A minibinder against a bacterial polyketide cyclase

The target is a polyketide cyclase from a Deltaproteobacteria bacterium. Its site lies mostly on beta strands, where leucine, valine and tyrosine side chains sit among charged and polar ones. The binder is a 93-residue minibinder. Every structure and outcome here is computed by prediction, and none is measured.

Target sequence: MSFSDYHFTTHWKIQAAPEAIYRVLKDGHRYQEWWKPAYVRTEKIGEKKVRALVRALLPYTLKFTTELIREQPPRELELRSTGELEGRGLWVLTPDEGATDVHFYWDVRANKRLLRWLSFLLKPVFKRNHDWVMRQGEPLLQEEVRRRGG

Starting binder sequence: GTATVTVEVRGRTFSFRVDLDDPDPPFVILRIRVDGKEYAVYLRYIRDEKRFQLLAIRGKDVKVSVDDKGRVEYRAANGKTYDVRRVRDADDQ

A model of the two together, with the target as the first chain:
């Protein structure tokens, strides 16, 4: 098994309809506006492509590009990641009595040279940093959805 | 390699062939419509472990199994994990 292969699962509960949440999640180039401090910079580089710079709790950054490769509004968004995180992401939105269960599945390999060289020592650090980024995202997504009128 | 994922819903059985060597997404989304109702099964293929993980099911009374290529783990939204028994083990072995 490769030490750079990760299969992350995140569950959020957001007080909003799936449609409102979907619009926020689809706008990847705007993550720098609300998903702070983790998403340092997001830049639209194509119709469905966003270049991202993410800083985690510990002292490294990750640069990667996401591409929306499949959409089924308001329930599913699938993206391909290339660069220092390579793999696939899948958002699944499930309505639940006025709220929405938001699941994110992130299946990636870390291609950053230092992380690969020390990967078996740094695997817990990478996982911890990922978990920190995602824990920040839940309340921030809730706030952004409210700000957009959702 | 291929695997067969079998979904049973409302007394009907649907089989899906999944290409395990496909470089496209590790996420397998199986959609079934029966009598106007829509059902979905969300699976993740963990290539390094050569197994499927069941992520979610949309719809009631849905049974999922995978042939002898791997074990399916059911994980509900509440964090529970279940082993899904193969529906067709006796027929296919």

At the start, binder F27 rests against target R88, G89, L90, Y105 and D107. Binder R44 lies along target H7 and Y105, forms a salt bridge with D107, and hydrogen bonds to T9 and the backbone of F8. Binder R31 and Y42 both engage target E76, while binder D24 pairs with target R80 and R88. Each round makes substitutions in the best binder so far, the parent, and is judged against it.

In round 1, engineering A56P/R58I/R71D into the binder gives the target a looser predicted partner. On the binder's fifth strand, P56 presses on target Y105, which alanine only grazed, and I58 gives up arginine's contact with the like-charged target R75. Binder position 71, in a loop, has no lasting contact. The binder shifts and its R31 loses a hydrogen bond to target Q72, but no single substitution can be blamed.

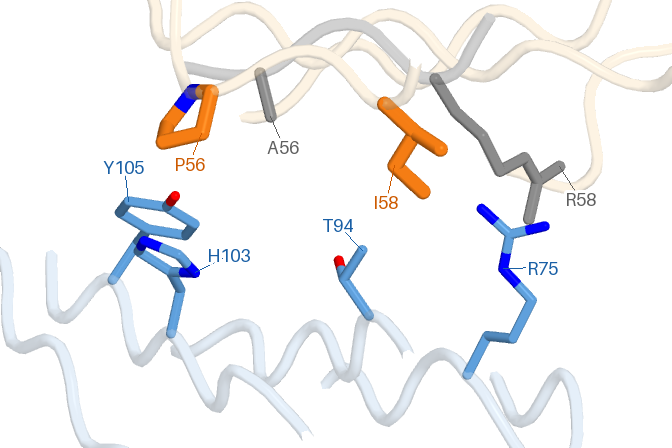
R58I and A56P beside target R75, T94, H103 and Y105, with old side chains gray, new ones orange and target residues blue. In every panel, a dashed line is a polar contact in that particular model; the description keeps to bonds found in a majority of the models.

Introducing I57V in round 2 is predicted to leave binding about the same. Neither side chain at this fifth-strand position steadily touches the target, so losing a methyl group probably matters little. The parent stays.

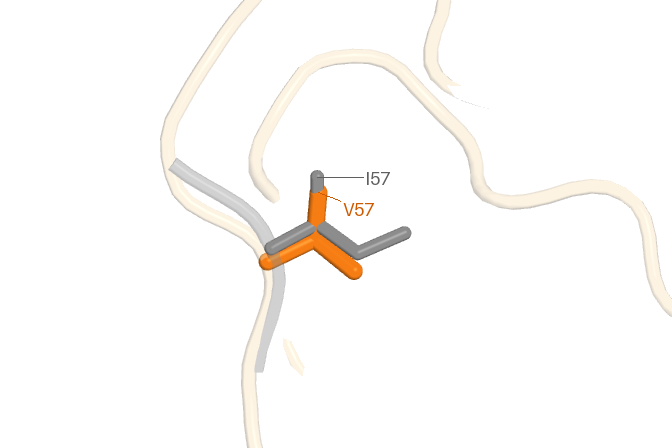
I57V, with no target residue near enough to draw.

With A56P/Y82I in round 3, the modelled complex seems more loosely bound. Binder P56 again leans on target Y105, while loop position 82 stays out of contact. As the binder shifts, its R58 leaves target R75 for salt bridges with target D96 and D101, and its R31 again loses target Q72. Proline, shared with round 1, is a suspect, though not yet isolated.

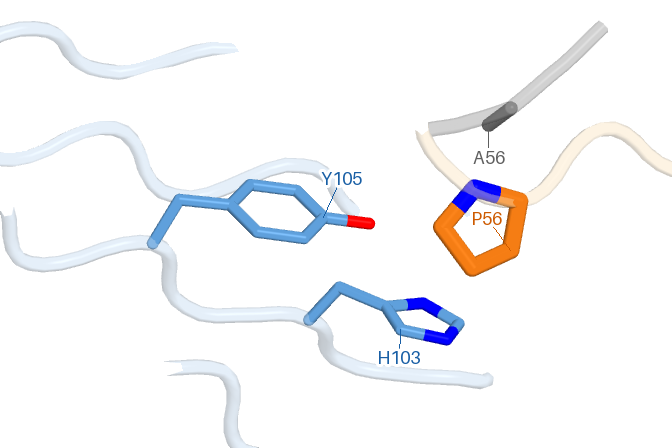
A56P beside target H103 and Y105.

For R44Y/L55Y in round 4, the predicted outcome is a large loss of affinity. Binder Y44, on the fourth strand, touches target R88 and D107 but keeps neither the salt bridge nor the hydrogen bonds of arginine. Binder Y55 spreads beyond leucine's contact with target Y105 to H7, T9 and D107, hydrogen bonding to the last. The binder moves and its P26 loses contact. The tyrosines appear to be a poor exchange for a charged network.

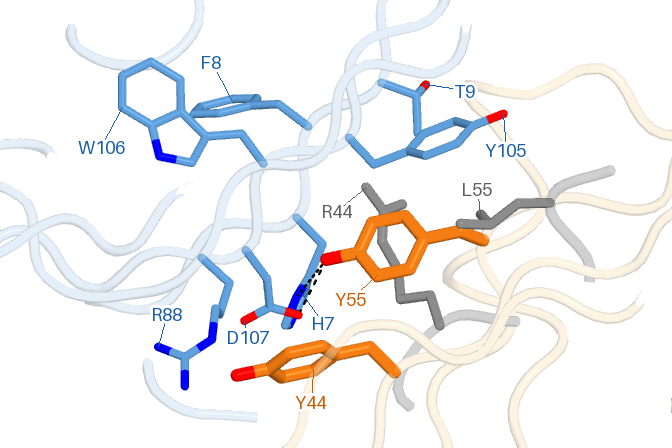
R44Y and L55Y among target H7, F8, T9, R88, Y105 and D107.

Should F27S/R31H/A77Y be adopted, as in round 5, the target is expected to be held far more weakly. The binder can no longer be placed reliably, so its new contacts are unknown. Its third strand gives up both the F27 ring and the arginine paired with target E76, whereas A77, in a loop, had no steady contact to lose. The strand substitutions are the likelier causes.

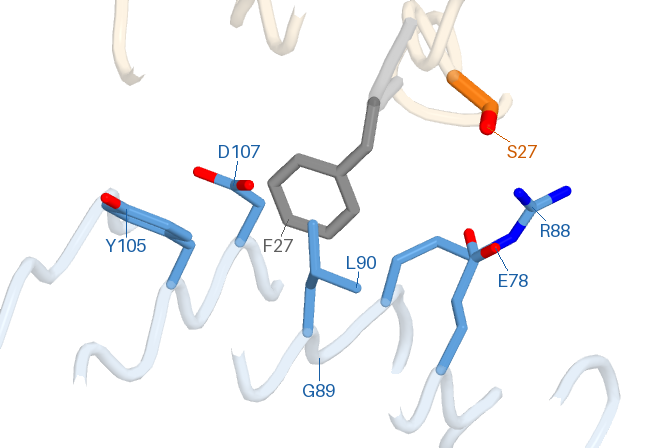
F27S with target E78, R88, G89, L90, Y105 and D107.

If A40T/R58I is engineered into the binder, as in round 6, the target is predicted to find it a tighter partner. Binder T40, on the fourth strand, hydrogen bonds to target R75, where alanine made no contact. Binder I58 just brushes target T94, and its arrival removes a positive charge beside that same R75. Binder E38 now pairs with target R75, and binder Y42 reaches target L90. Better accommodation of R75 plausibly explains the gain, although binder R31 also comes near it. This design becomes the parent.

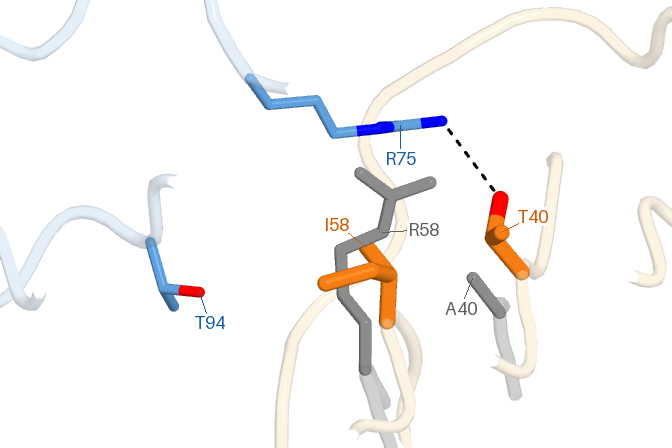
R58I and A40T beside target R75 and T94.

Introducing R31I/E38H in round 7 lowers predicted binding. The salt bridges from binder R31 to target E76 and from binder E38 to target R75 both vanish, and neither replacement finds a steady contact. Binder Y42 also leaves target L90. These losses apparently outweigh any relief of repulsion from target R70 and R75.

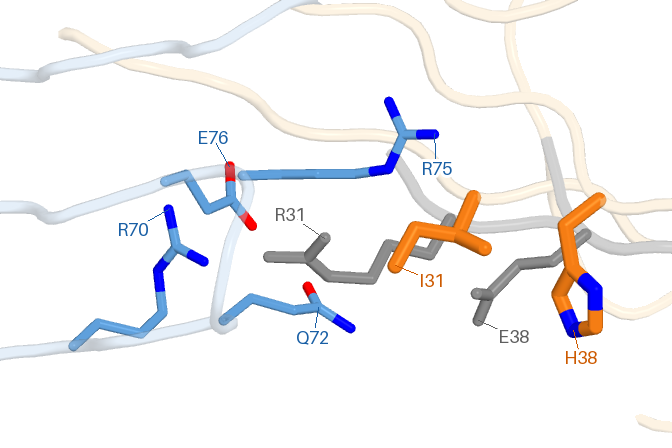
R31I and E38H with target R70, Q72, R75 and E76.

With I57V, tried on the new parent in round 8, the modelled complex seems about as tightly bound. The position still makes no lasting contact with the target, and the parent is retained.

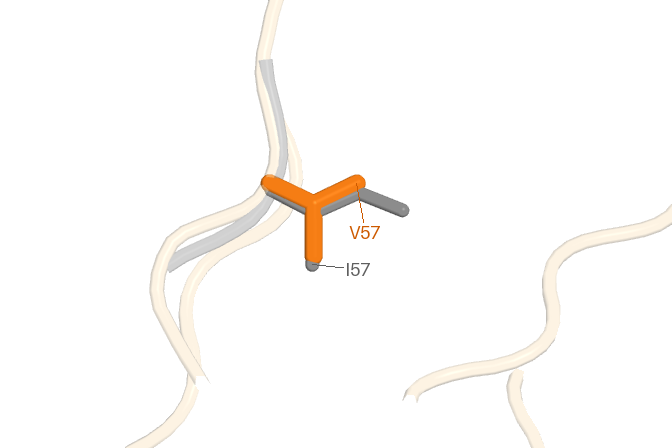
I57V on the binder, with no target residue in drawing range.

For A56P alone in round 9, the prediction is a loss of affinity. Proline meets target H103 and Y105, where alanine had no steady contact, while binder P26 slips off target D107. Here proline is responsible despite its added packing. It lacks an amide hydrogen and restricts the backbone, so it may distort the binder's fifth strand.

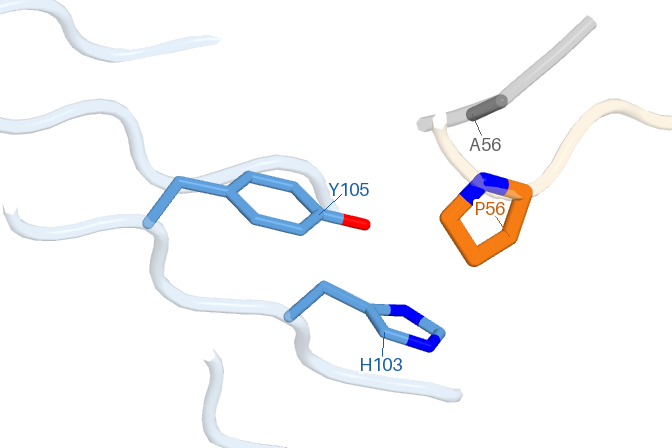
A56P next to target H103 and Y105.

Should F27N/L55I/R85W be adopted, as in round 10, the predicted hold on the target is far weaker. No dependable arrangement of the complex emerges. In the parent, binder F27 covers the patch around target G89 and L90, binder L55 meets target Y105 through packing and a backbone hydrogen bond, and binder R85 is out of contact. As in round 5, a small polar residue replaces the ring, which suggests that this patch needs broad nonpolar cover.

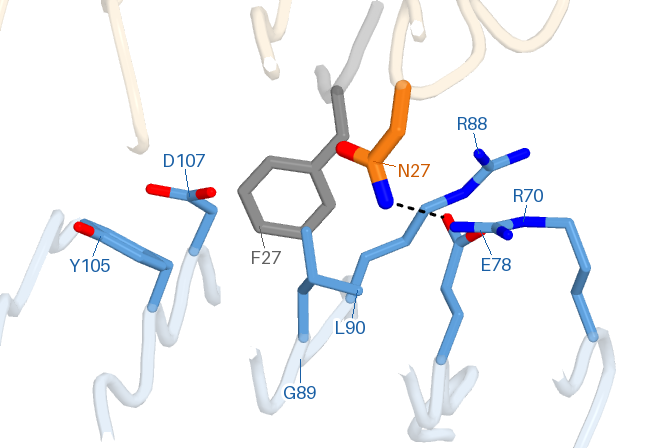
F27N with target R88, G89, L90, Y105 and D107.

Engineering R31K/L55R/R85Y into the binder in round 11 makes it a looser partner in the prediction. Binder K31 keeps the salt bridge to target E76, and position 85 stays out of contact. Binder R55 still touches target Y105 but loses the backbone hydrogen bond, and reaches target F8, T9 and D107. These are the partners of binder R44, so the two arginines may compete. The binder shifts, its F27 moving from target D107 to E78 and its P26 losing contact.

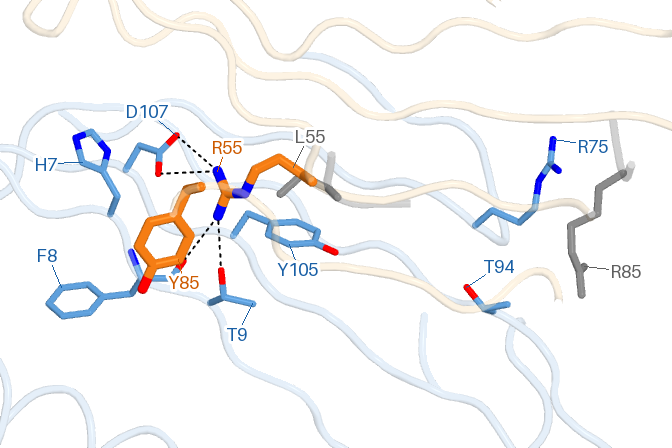
L55R and R85Y, with target H7, F8, T9, Y105 and D107 among the residues drawn.

Introducing R44Q/Q93Y in round 12 is expected to lower binding. Binder Q44 hydrogen bonds to target D107 but loses the salt bridge and the contacts with target H7, F8, T9 and Y105. Binder F27 also leaves target D107. The binder's terminal residue 93 has no steady contact either way, so the shorter, neutral side chain at 44 is the probable cause.

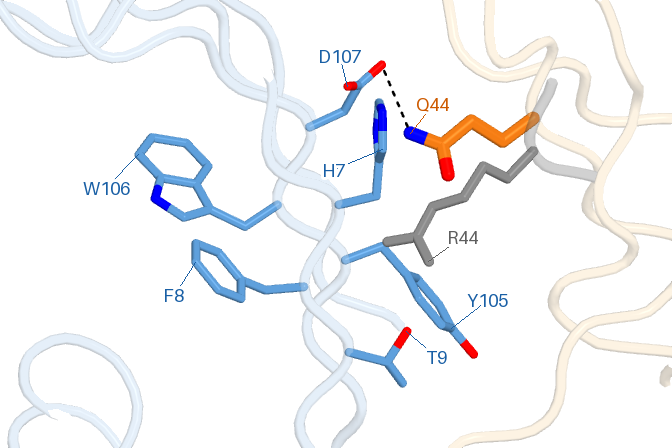
R44Q among target H7, F8, T9, Y105 and D107.

With P25A/L55I/I58E in round 13, the modelled complex seems far more loosely bound. Binder A25 only skims target R88, on which proline rested, and binder I55 touches target Y105 without the backbone hydrogen bond. Binder E58 gains a salt bridge to target R75, but binder E38 loses its own as the complex rearranges. The new ion pair thus looks like a mere exchange, accompanied by poorer contacts elsewhere.

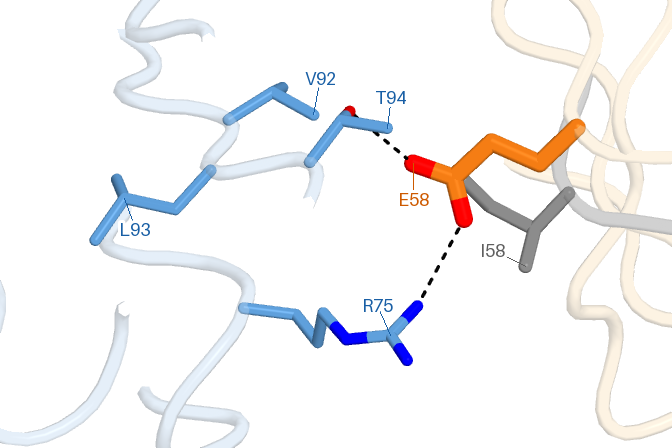
I58E beside target R75, V92, L93 and T94.

For F16K in round 14, the predicted outcome is a gain of affinity. Neither residue at this second-strand position steadily touches the target. The binder shifts, bringing its R47 near the like-charged target R109 and parting its P26 and E38 from target D107 and R75, respectively. These contacts do not explain the gain. The variant becomes the parent.

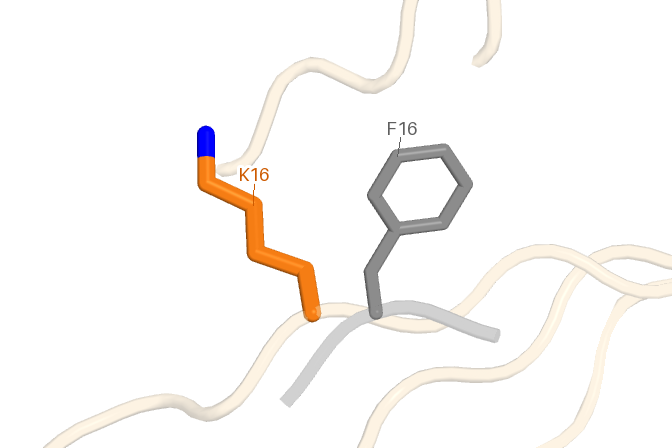
F16K, with no target residue close enough to appear.

Should P25G/P26A/L55P be adopted, as in round 15, the target is predicted to be held far more weakly. The binder's position becomes uncertain. Its two loop prolines only brushed target R88, while its L55 lay against target Y105. A floppier loop, a proline within the fifth strand, or both could be responsible.

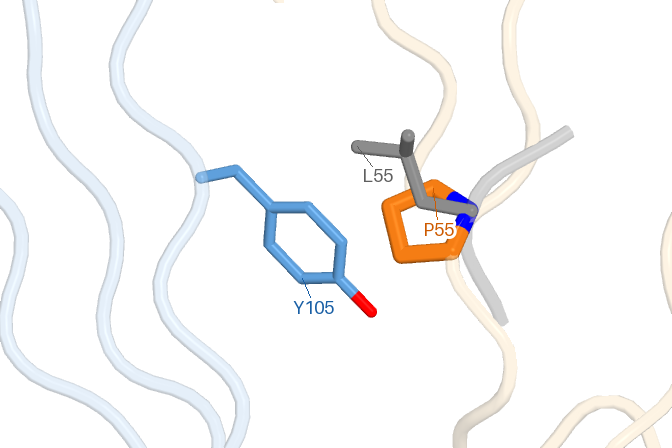
L55P beside target Y105, with the variant laid onto the parent's pose.

If P25L/P26V/I57V is engineered into the binder, as in round 16, the target is expected to find it a tighter partner. Binder V26 settles against target R88 and D107, where proline only grazed R88. Binder L25 loses its light touch on that arginine, and V57 remains out of contact. The accompanying shift separates binder R47 from target R109, but also binder Y42 from target L90, and binder R31 loses a hydrogen bond to target Q72. Packing by V26 is a plausible contributor, though it is not tested alone. All three substitutions carry forward.

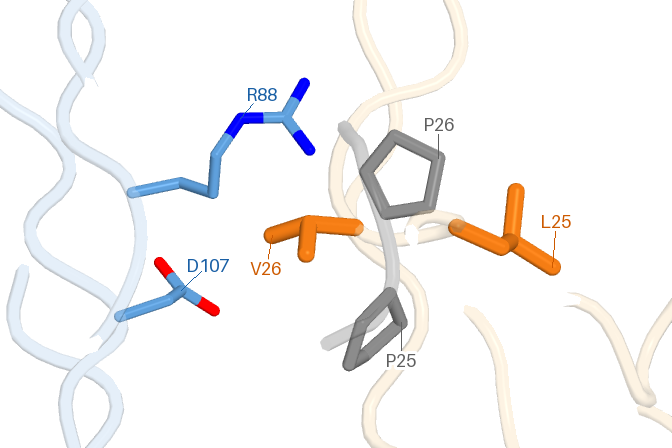
P26V and P25L with target R88 and D107.

Introducing R31Y/A56L in round 17 raises predicted binding. Binder R31 paired with target E76 at the price of lying near target R70 and R75. Neutral Y31 instead hydrogen bonds to target R70, Q72 and E76 and rests against the latter two, which should suit a patch of mixed charge. Binder L56 trades alanine's slight touch on target Y105 for packing against V92 and H103, and binder Y42 regains target L90. Either substitution may contribute, and both enter the parent.

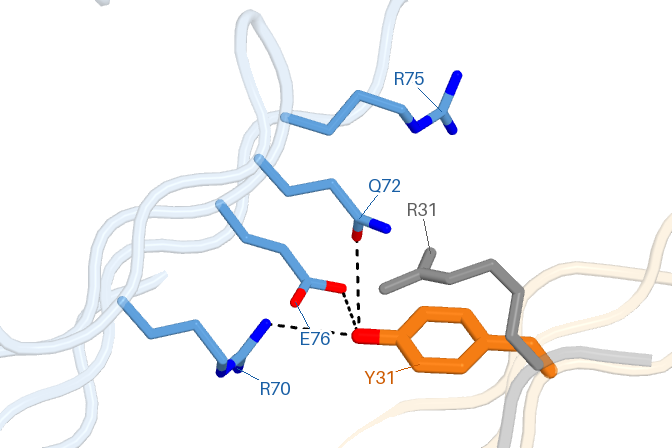
R31Y with target R70, Q72, R75 and E76.

With L56P/D61N/Q93N in round 18, the modelled complex seems more loosely bound. Binder P56 keeps target H103 but exchanges V92 for Y105, while binder loop positions 61 and 93 make no steady contact. Lost leucine packing and a strained strand are likely reasons, in keeping with round 9.

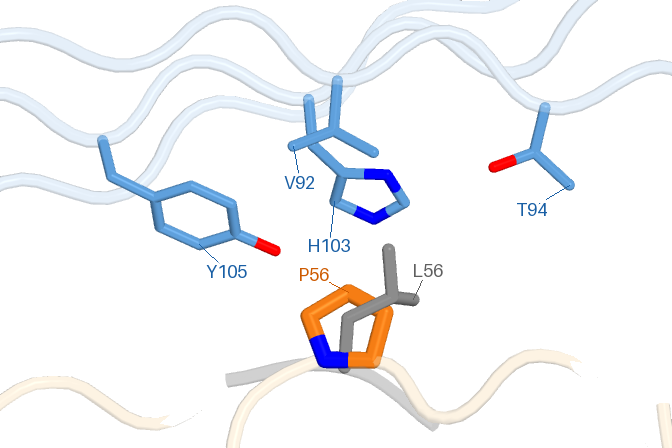
L56P beside target V92, T94, H103 and Y105.

The best design is that of round 17, which carries F16K/P25L/P26V/R31Y/A40T/A56L/I57V/R58I. Its interface is modelled with confidence, and its predicted binding is far better than that of the starting binder.

Final binder sequence: GTATVTVEVRGRTFSKRVDLDDPDLVFVILYIRVDGKEYTVYLRYIRDEKRFQLLLVIGKDVKVSVDDKGRVEYRAANGKTYDVRRVRDADDQ

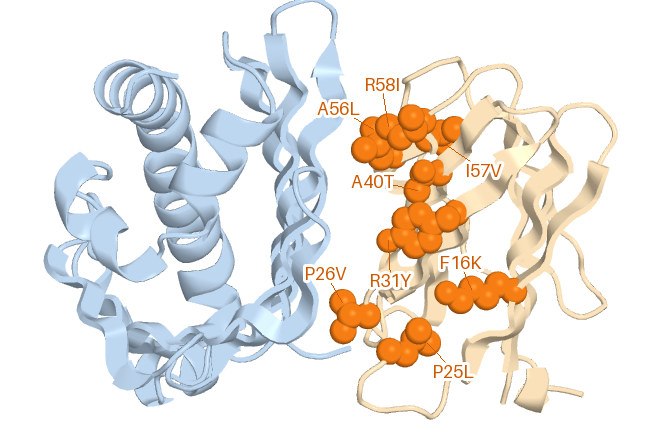
The whole final complex, with the target pale blue, the binder pale orange and side chains that differ from the start as orange spheres.

Against this target, the predictions favor a binder with an aromatic ring at position 27, over target G89 and L90, and an arginine at 44 that links target D107, T9 and the F8 backbone. Both preferences are inferred from combined substitutions. Around this core, the favored binder has tyrosines at 31 and 42 bonding to target E76 and an aspartate at 24 facing target R80. Its aliphatic side chains complete the fit: V26 on target R88 and D107, L55 on target Y105, L56 on target V92 and H103, and I58 on target T94. Lysine at binder position 16 also helps, for reasons the contacts leave open.

The predictions disfavor proline in the binder's fifth strand, most clearly at 56. They also go against designs that put a small polar residue at 27, replace R44 or L55, or strip the polar contacts from 31 and 38 together. A new salt bridge is no assurance of better predicted binding when its partner on the target is already engaged.